The target is the DUF2218 domain-containing protein from Burkholderia.

Target sequence: MTARTMPNAQPAPFVSTAELTLPQADRVLFKLCKHYAIKVPVVFDEHRATVDFPYGVCRMLRTDDQLSLRCEADAADKLAQIQYVMDEHLALMSRNRQLVVEWQRA

Starting nanobody, numbered sequentially along its chain: QVQLVESGGGLVQAGGSLRLSCAASGFTVDDFGMAWFRRAPGKEREFVAYILPLGGSTEYTDSVKGRFTISRDHAKNTVSLQMNSLRPEDTAVYYCAKGRTGGRGSYDYWGQGTRVTVSA

Predicted starting complex, target first:
């Protein structure tokens, strides 16, 4: 529970999303999931993934070369940690050091 | 109070090996990207090696690929740089660096450095 909760209300999750177009997004999704699965629980197929980080969860959906990301955590700093981990991995796995992920708070 | 303390530097002949170690305190090394940089006499600090958070995927500057290996040990909370087939041009002070949340490709904490000298 966060100190921000109203009486009788669950804390709202901190959520951010991003949309990316990546060359060979199917290979990027696969590399991400295989890499994360070494350390954390991952459920994935060719189109979808859920990654259970210690800080929260990230869900991914791929359509062709488009990758949709949704990250959730119970604190702002935890959400920022997920975004950091995703930013670092996406740049490396896509072989694009100039990649900028535009995260949007929901 | 984040601290990074490098060790393992010294004098070695060309073709030899050294293993550098970076002891971290105040954070968990697995949660952050970790890097080694070096500064040769009269030169700017340059990137050497990087290891991603939460994994083992790595990146190296071209001149060290195949000779240097960055790794981390979660149990000891350390990052290491195994340096093989050393050359005189690898002579430098080597620095360990911690990645910064929210600033890809930037580092917020640095060690004091450990000197490596490779003699011909």
């Amino acid at each position: 529970m966060t100190a921000r909760t109203m009486p009788n209300a669950q804390p709202a999750p901190f959520v951010s999303t991003a949309e990316l177009t990546l060359p060979q997004a199917d290979r990027v999704l696969f590399k991400l999931c295989k890499h994360y699965a070494i350390k954390v629980p991952v459920v994935f197929d060719e189109h979808r993934a859920t990654v259970d980080f210690p800080y929260g969860v990230c869900r991914m959906l791929r359509t062709d070369d488009q990758l949709s990301l949704r990250c959730e955590a119970d604190a702002a700093d935890k959400l920022a940690q997920i975004q950091y981990v995703m930013d670092e991995h996406l740049a490396l796995m896509s072989r694009n050091r100039q990649l900028v992920v535009e995260w949007q708070r929901a | 109070q984040v601290q990074l303390v490098e060790s393992g530097g010294g004098l070695v002949q060309a073709g030899g090996s050294l293993r550098l170690s970076c002891a971290a305190s105040g954070f968990t090394v697995d949660d952050f990207g970790m890097a080694w940089f070096r500064r040769a006499p009269g030169k700017e600090r340059e990137f050497v090696a990087y290891i991603l958070p939460l994994g083992g995927s790595t990146e190296y500057t071209d001149s060290v690929k195949g000779r240097f290996t960055i790794s981390r040990d979660h149990a000891k909370n350390t990052v290491s740089l195994q340096m093989n087939s050393l050359r005189p041009e690898d002579t430098a002070v080597y620095y360990c660096a911690k990645g910064r949340t929210g600033g890809r490709g930037s580092y917020d904490y640095w060690g004091q450095g450990t000197r490596v000298t490779v003699s011909a």

All structures and binding outcomes here come from computation, and none has been measured.

The first step is G99→Y, at a glycine in the binder's CDR3 loop that only grazes target Y84. In this variant, the predicted interaction is greatly weakened. No reliable bound arrangement emerges, perhaps because a tyrosine ring cannot fit where glycine has only a hydrogen.

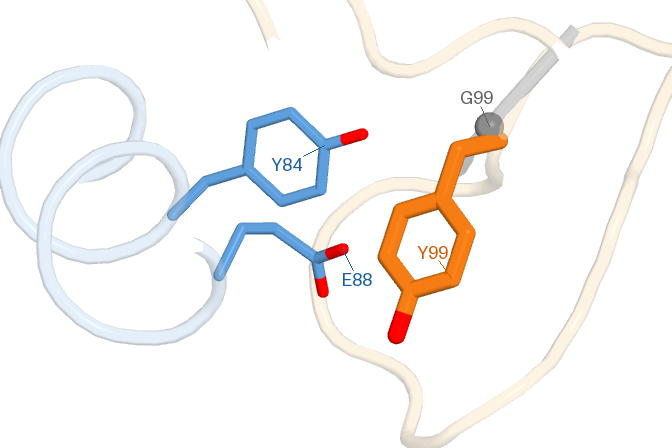
G99→Y laid onto the earlier pose, with the old residue gray, the new one orange and target Y84 and E88 blue. These views use one predicted model apiece and draw its polar contacts as dashes; a bond that most other predictions lack is treated as absent in the text.

G56→R changes a CDR2 glycine lying at the edge of target H35. With this edit, binding is expected to weaken sharply. The binder has no dependable placement, and a long, positive side chain may be unwelcome so near target K39.

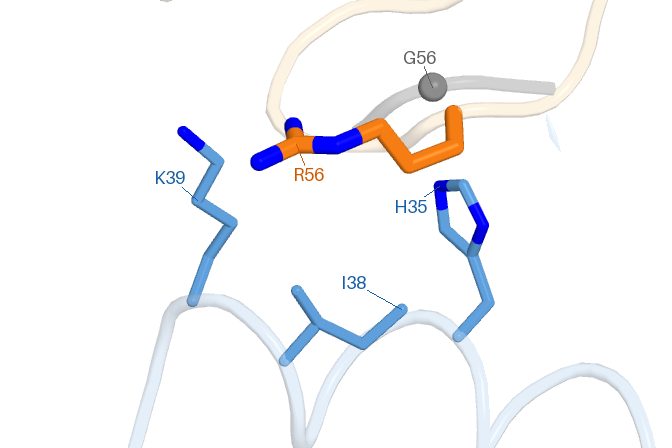
G56→R laid onto the earlier pose, with target H35, I38 and K39.

L52→R + G102→S replaces a CDR2 leucine resting against target E88, H89 and L92, and a CDR3 glycine that brushes target Y84. The variant is predicted to fall far short of the starting design. Its position on the target is uncertain. Burying arginine's charge could be costly, but the two edits cannot be judged separately.

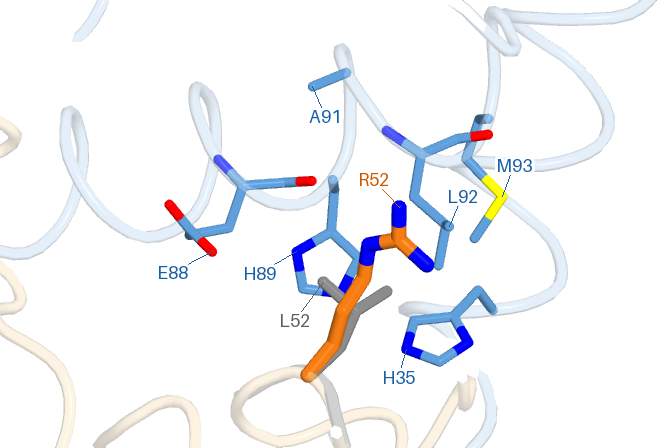
L52→R laid onto the earlier pose, with target H35, E88, H89 and L92.

L52→G + G56→D removes that same leucine side chain and puts an acid on the glycine beside target H35. The modelled complex forms much less readily. There are no trustworthy contacts to inspect, though losing leucine plausibly leaves a hole in the interface.

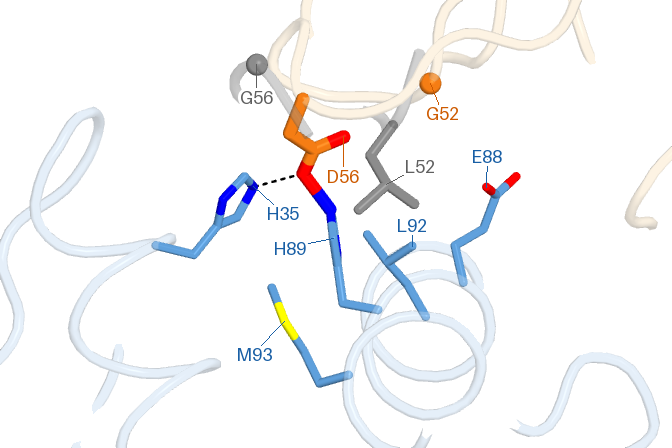
L52→G + G56→D, with target H35, E88, H89 and L92.

The next step applies G56→D alone, at the glycine bordering target H35. Predicted binding goes up substantially, and this becomes the best design so far. The aspartate forms a salt bridge with target K39, although binder P53 loses its packing against target H89. Charge complementarity would explain why aspartate suits this position and arginine does not. The comparison also points to L52→G as the damaging edit in the preceding pair.

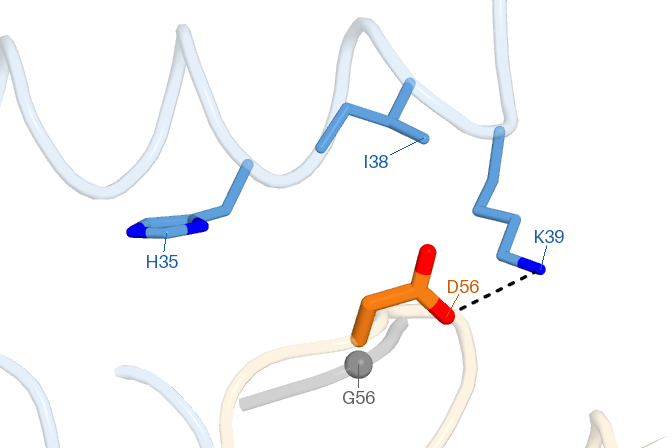
G56→D, with target H35, I38 and K39.

With D56 carried forward, D31→L alters a CDR1 aspartate that lies against target Y55 and hydrogen-bonds to it, while making a backbone hydrogen bond to target Q81. Computed engagement is greatly reduced. No convincing complex results, possibly because leucine, though similar in size, has no side-chain oxygen to accept tyrosine's hydrogen bond.

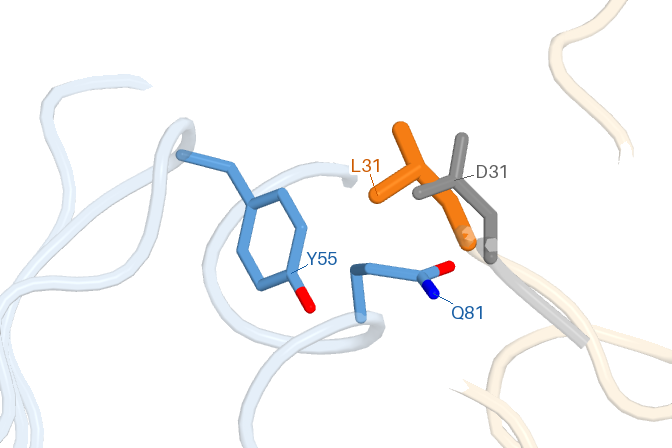
D31→L, with target Y55 and Q81.

S57→T adds a methyl group to a CDR2 serine that hydrogen-bonds to target H35. The predicted interaction is weakened. Threonine keeps the bond and reaches target L92, but binder E59 loses its own contact with that leucine. The added bulk may simply displace a useful neighbor.

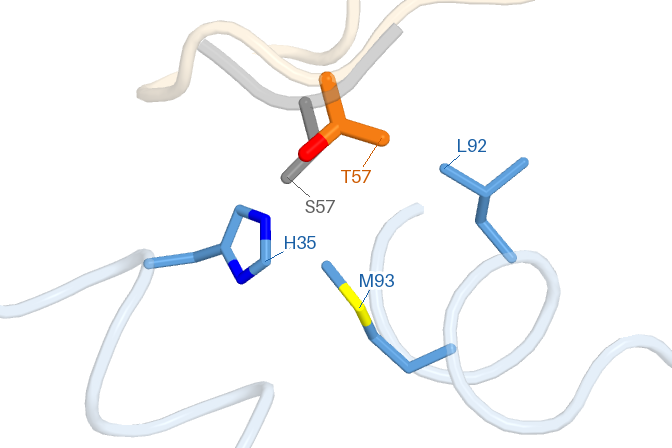
S57→T, with target H35, L92 and M93.

T28→W changes a CDR1 threonine that has no consistent contact with the target. Binding is expected to weaken greatly. Tryptophan finds no lasting partner either, and the salt bridge from binder D56 to target K39 disappears. This suggests an indirect effect, perhaps through loop shape or the angle at which the binder sits.

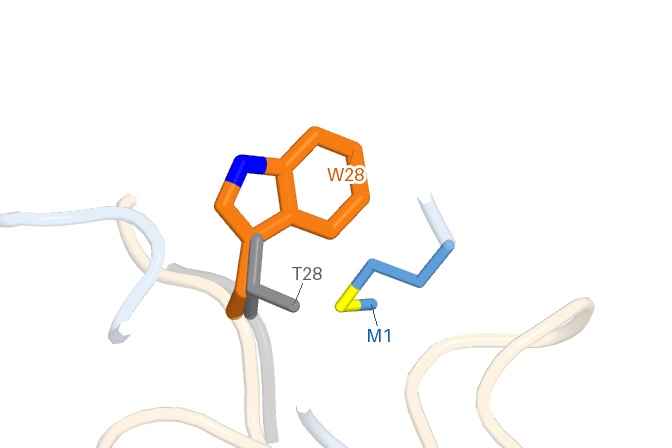
T28→W, with target M1.

R104→N shortens a CDR3 arginine that, in the best design so far, only skims target E88 and V100. The variant is predicted to roughly match that design, and arginine stays. Asparagine makes no persistent contact, so the position seems to contribute little in this setting.

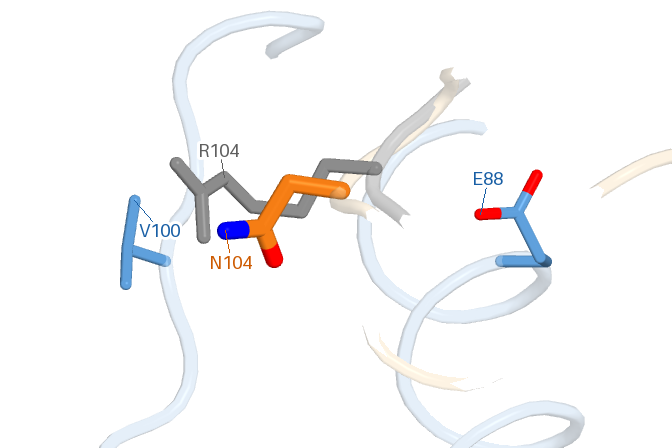
R104→N, with target E88 and V100.

P53→M replaces a CDR2 proline nestled against target Y84, V85 and E88, with a backbone hydrogen bond to target H89. The modelled complex forms far less readily, and its geometry is unreliable. Methionine is also hydrophobic, so proline's compact shape and its restraint on the backbone are probably what matter.

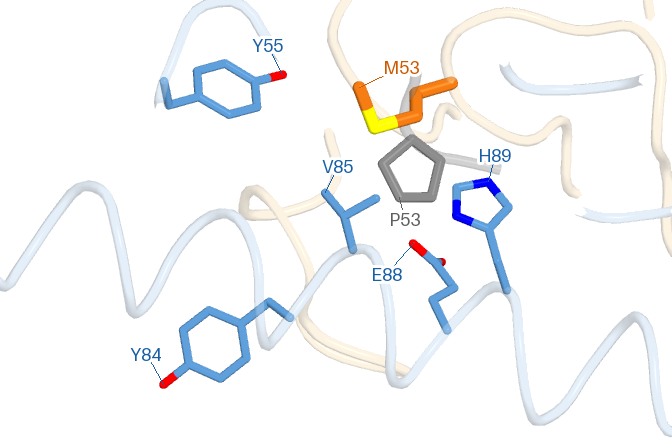
P53→M, with target Y55, Y84, V85, E88 and H89.

G103→H adds a ring at a CDR3 glycine with no regular target partner. Predicted binding stays about flat, and the edit is not kept. Histidine likewise engages nothing consistently, as would be expected if it faces solvent.

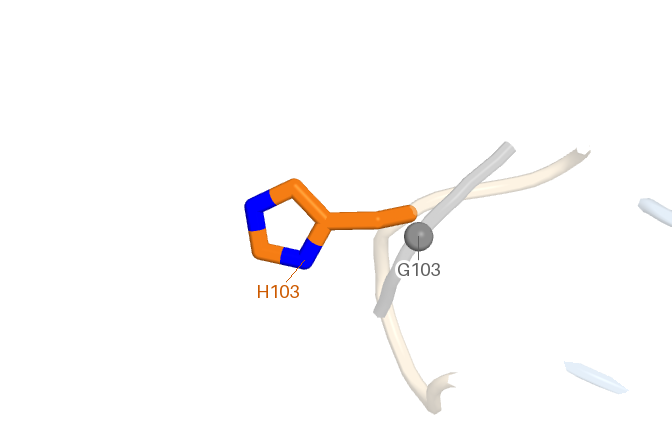
G103→H, with no target residue close enough to draw.

G33→W changes a CDR1 glycine whose backbone hydrogen-bonds to target Y84. Computed engagement drops steeply, and the binder cannot be placed with confidence. Where the backbone itself approaches the target so closely, there is probably no room for a large ring system.

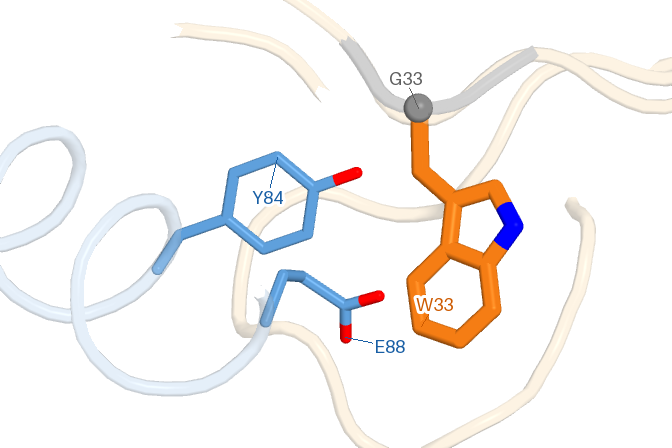
G33→W laid onto the earlier pose, with target Y84 and E88.

T28→S trims a methyl group from the CDR1 threonine that lacks a steady target contact. The predicted interaction is strengthened, so S28 joins D56 in the best design so far. Serine makes no steady contact either, leaving the gain unexplained, although the tryptophan result also fits a preference for small residues here.

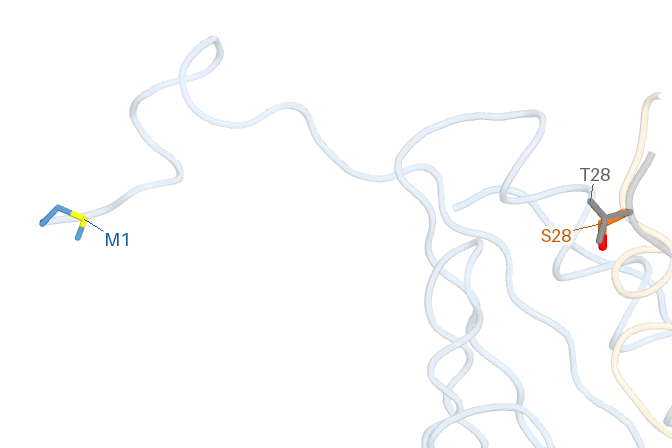
T28→S, with target M1.

F32→Y + L54→F alters a CDR1 phenylalanine lying against target Y84 and a CDR2 leucine tucked against target V40, F53 and V85. With both introduced, binding is expected to weaken. Binder Y32 only brushes target Q81 and Y84. Binder F54 keeps leucine's partners, adds target Y36, K39, P54 and Y55, and makes a backbone hydrogen bond to target H89. Looser packing at position 32 or crowding at 54 could be responsible. Either way, a longer list of contacts does not guarantee a better prediction.

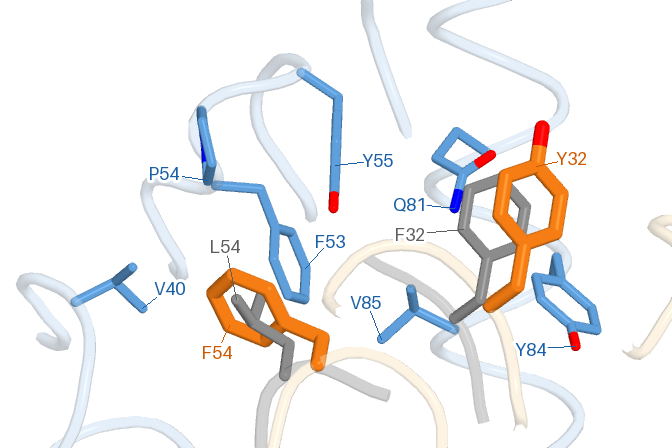
F32→Y + L54→F, with target V40, F53, Y55, Q81, Y84 and V85.

S57→I revisits the CDR2 serine, which now only lightly contacts target H35, L92 and M93. The variant is predicted to underperform the best design so far. Isoleucine presses against those residues, but binder P53 loses its backbone hydrogen bond to target H89. As with threonine, a branched side chain seems to gain local packing at a neighbor's expense.

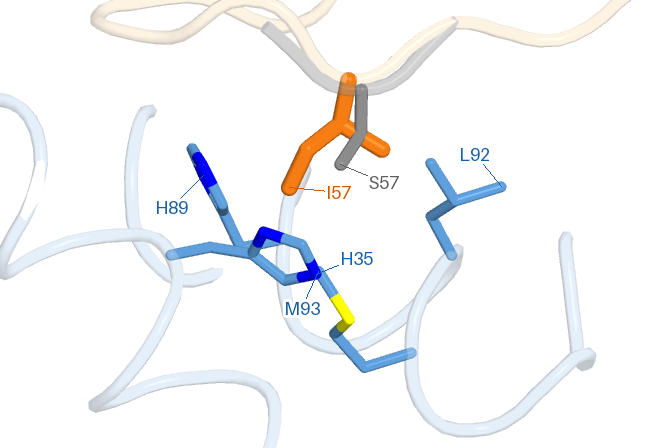
S57→I, with target H35, H89, L92 and M93.

L52→Q puts a polar amide in place of the leucine that sits against target E88, H89 and L92. The modelled complex forms much less readily, with no well-defined binding mode. Together with the arginine and glycine variants, this suggests that the position needs hydrophobic bulk.

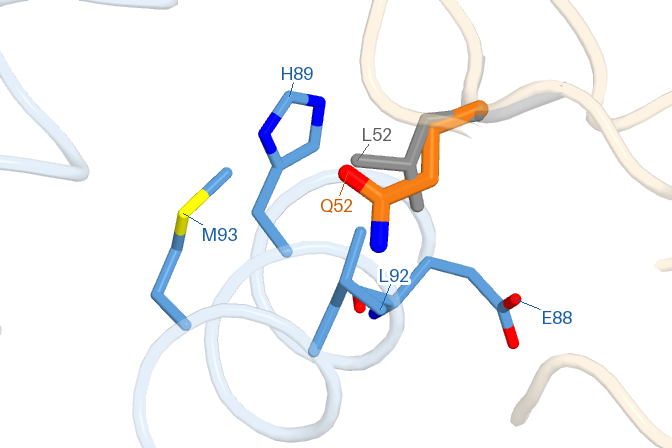
L52→Q laid onto the earlier pose, with target E88, H89, L92 and M93.

L52→Y + G105→R changes the same leucine and a CDR3 glycine that just reaches target E88. Predicted binding goes up, and both edits are carried forward. Binder Y52 lies against target E88 and L92, though no longer H89. Binder R105 makes a backbone hydrogen bond to target E88 but sits near the like charge of target R97, and the bridge from binder D56 to target K39 is lost. The ring may preserve hydrophobic packing while the new bond helps, but neither edit can be credited alone.

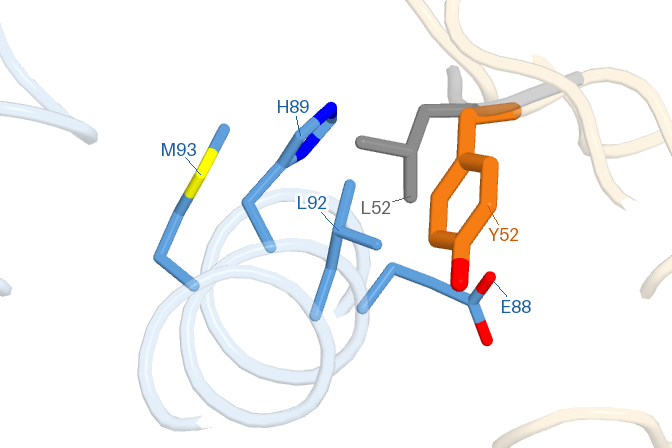
L52→Y, with target E88, H89, L92 and M93.

Y52→F removes the hydroxyl from the tyrosine resting on target E88 and L92. Computed engagement is comparable to that of the best design so far, and tyrosine stays. Phenylalanine touches the same residues, suggesting that the ring does the work and the hydroxyl adds little.

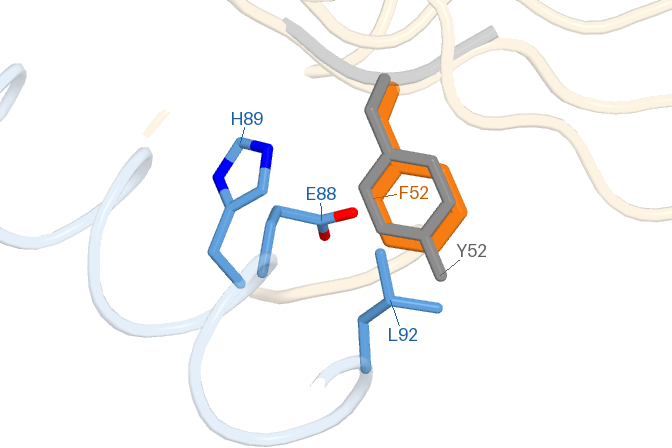
Y52→F, with target E88, H89 and L92.

The best design overall carries T28→S + L52→Y + G56→D + G105→R. Its interface is modelled with confidence, and it is predicted to bind far better than the starting nanobody.

Final sequence: QVQLVESGGGLVQAGGSLRLSCAASGFSVDDFGMAWFRRAPGKEREFVAYIYPLGDSTEYTDSVKGRFTISRDHAKNTVSLQMNSLRPEDTAVYYCAKGRTGGRRSYDYWGQGTRVTVSA

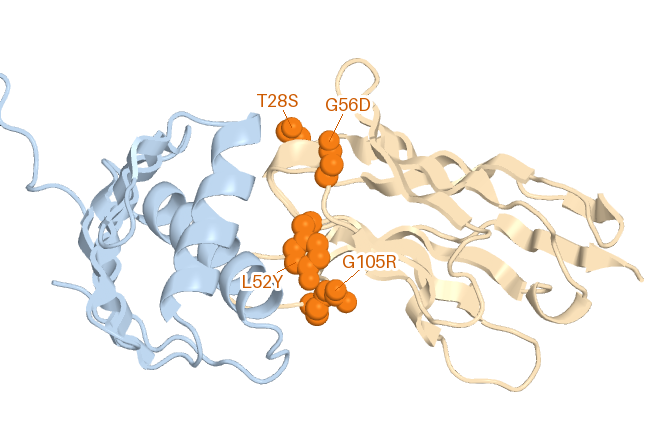
The whole final complex, with the target pale blue, the binder pale orange and the side chains that differ from the start as orange spheres.

The predictions favor a binder that fits closely along the target's helical surface from Q81 to L92. In CDR1, that means a hydrogen-bonding D31 for target Y55, with the F32 ring and a tiny G33 against target Y84. In CDR2, it means leucine or an aromatic ring at 52, a compact proline at 53, and hydrophobic L54 against target F53 and V85. Polar links surround this core: binder Y50 to target E88, binder S57 to target H35, and binder E59 to target R97. In CDR3, binder T101, R104 and R105 add contacts in the final model, although R104 is replaceable in an earlier one.

The predictions also favor small serines at binder positions 28 and 57, and aspartate at 56, even though its salt bridge is absent from the final model. They argue against large rings at 28, 33 and 99, glycine or flexible polar side chains at 52, arginine at 56, branching at 57, and giving up the polar group at 31 or the proline at 53.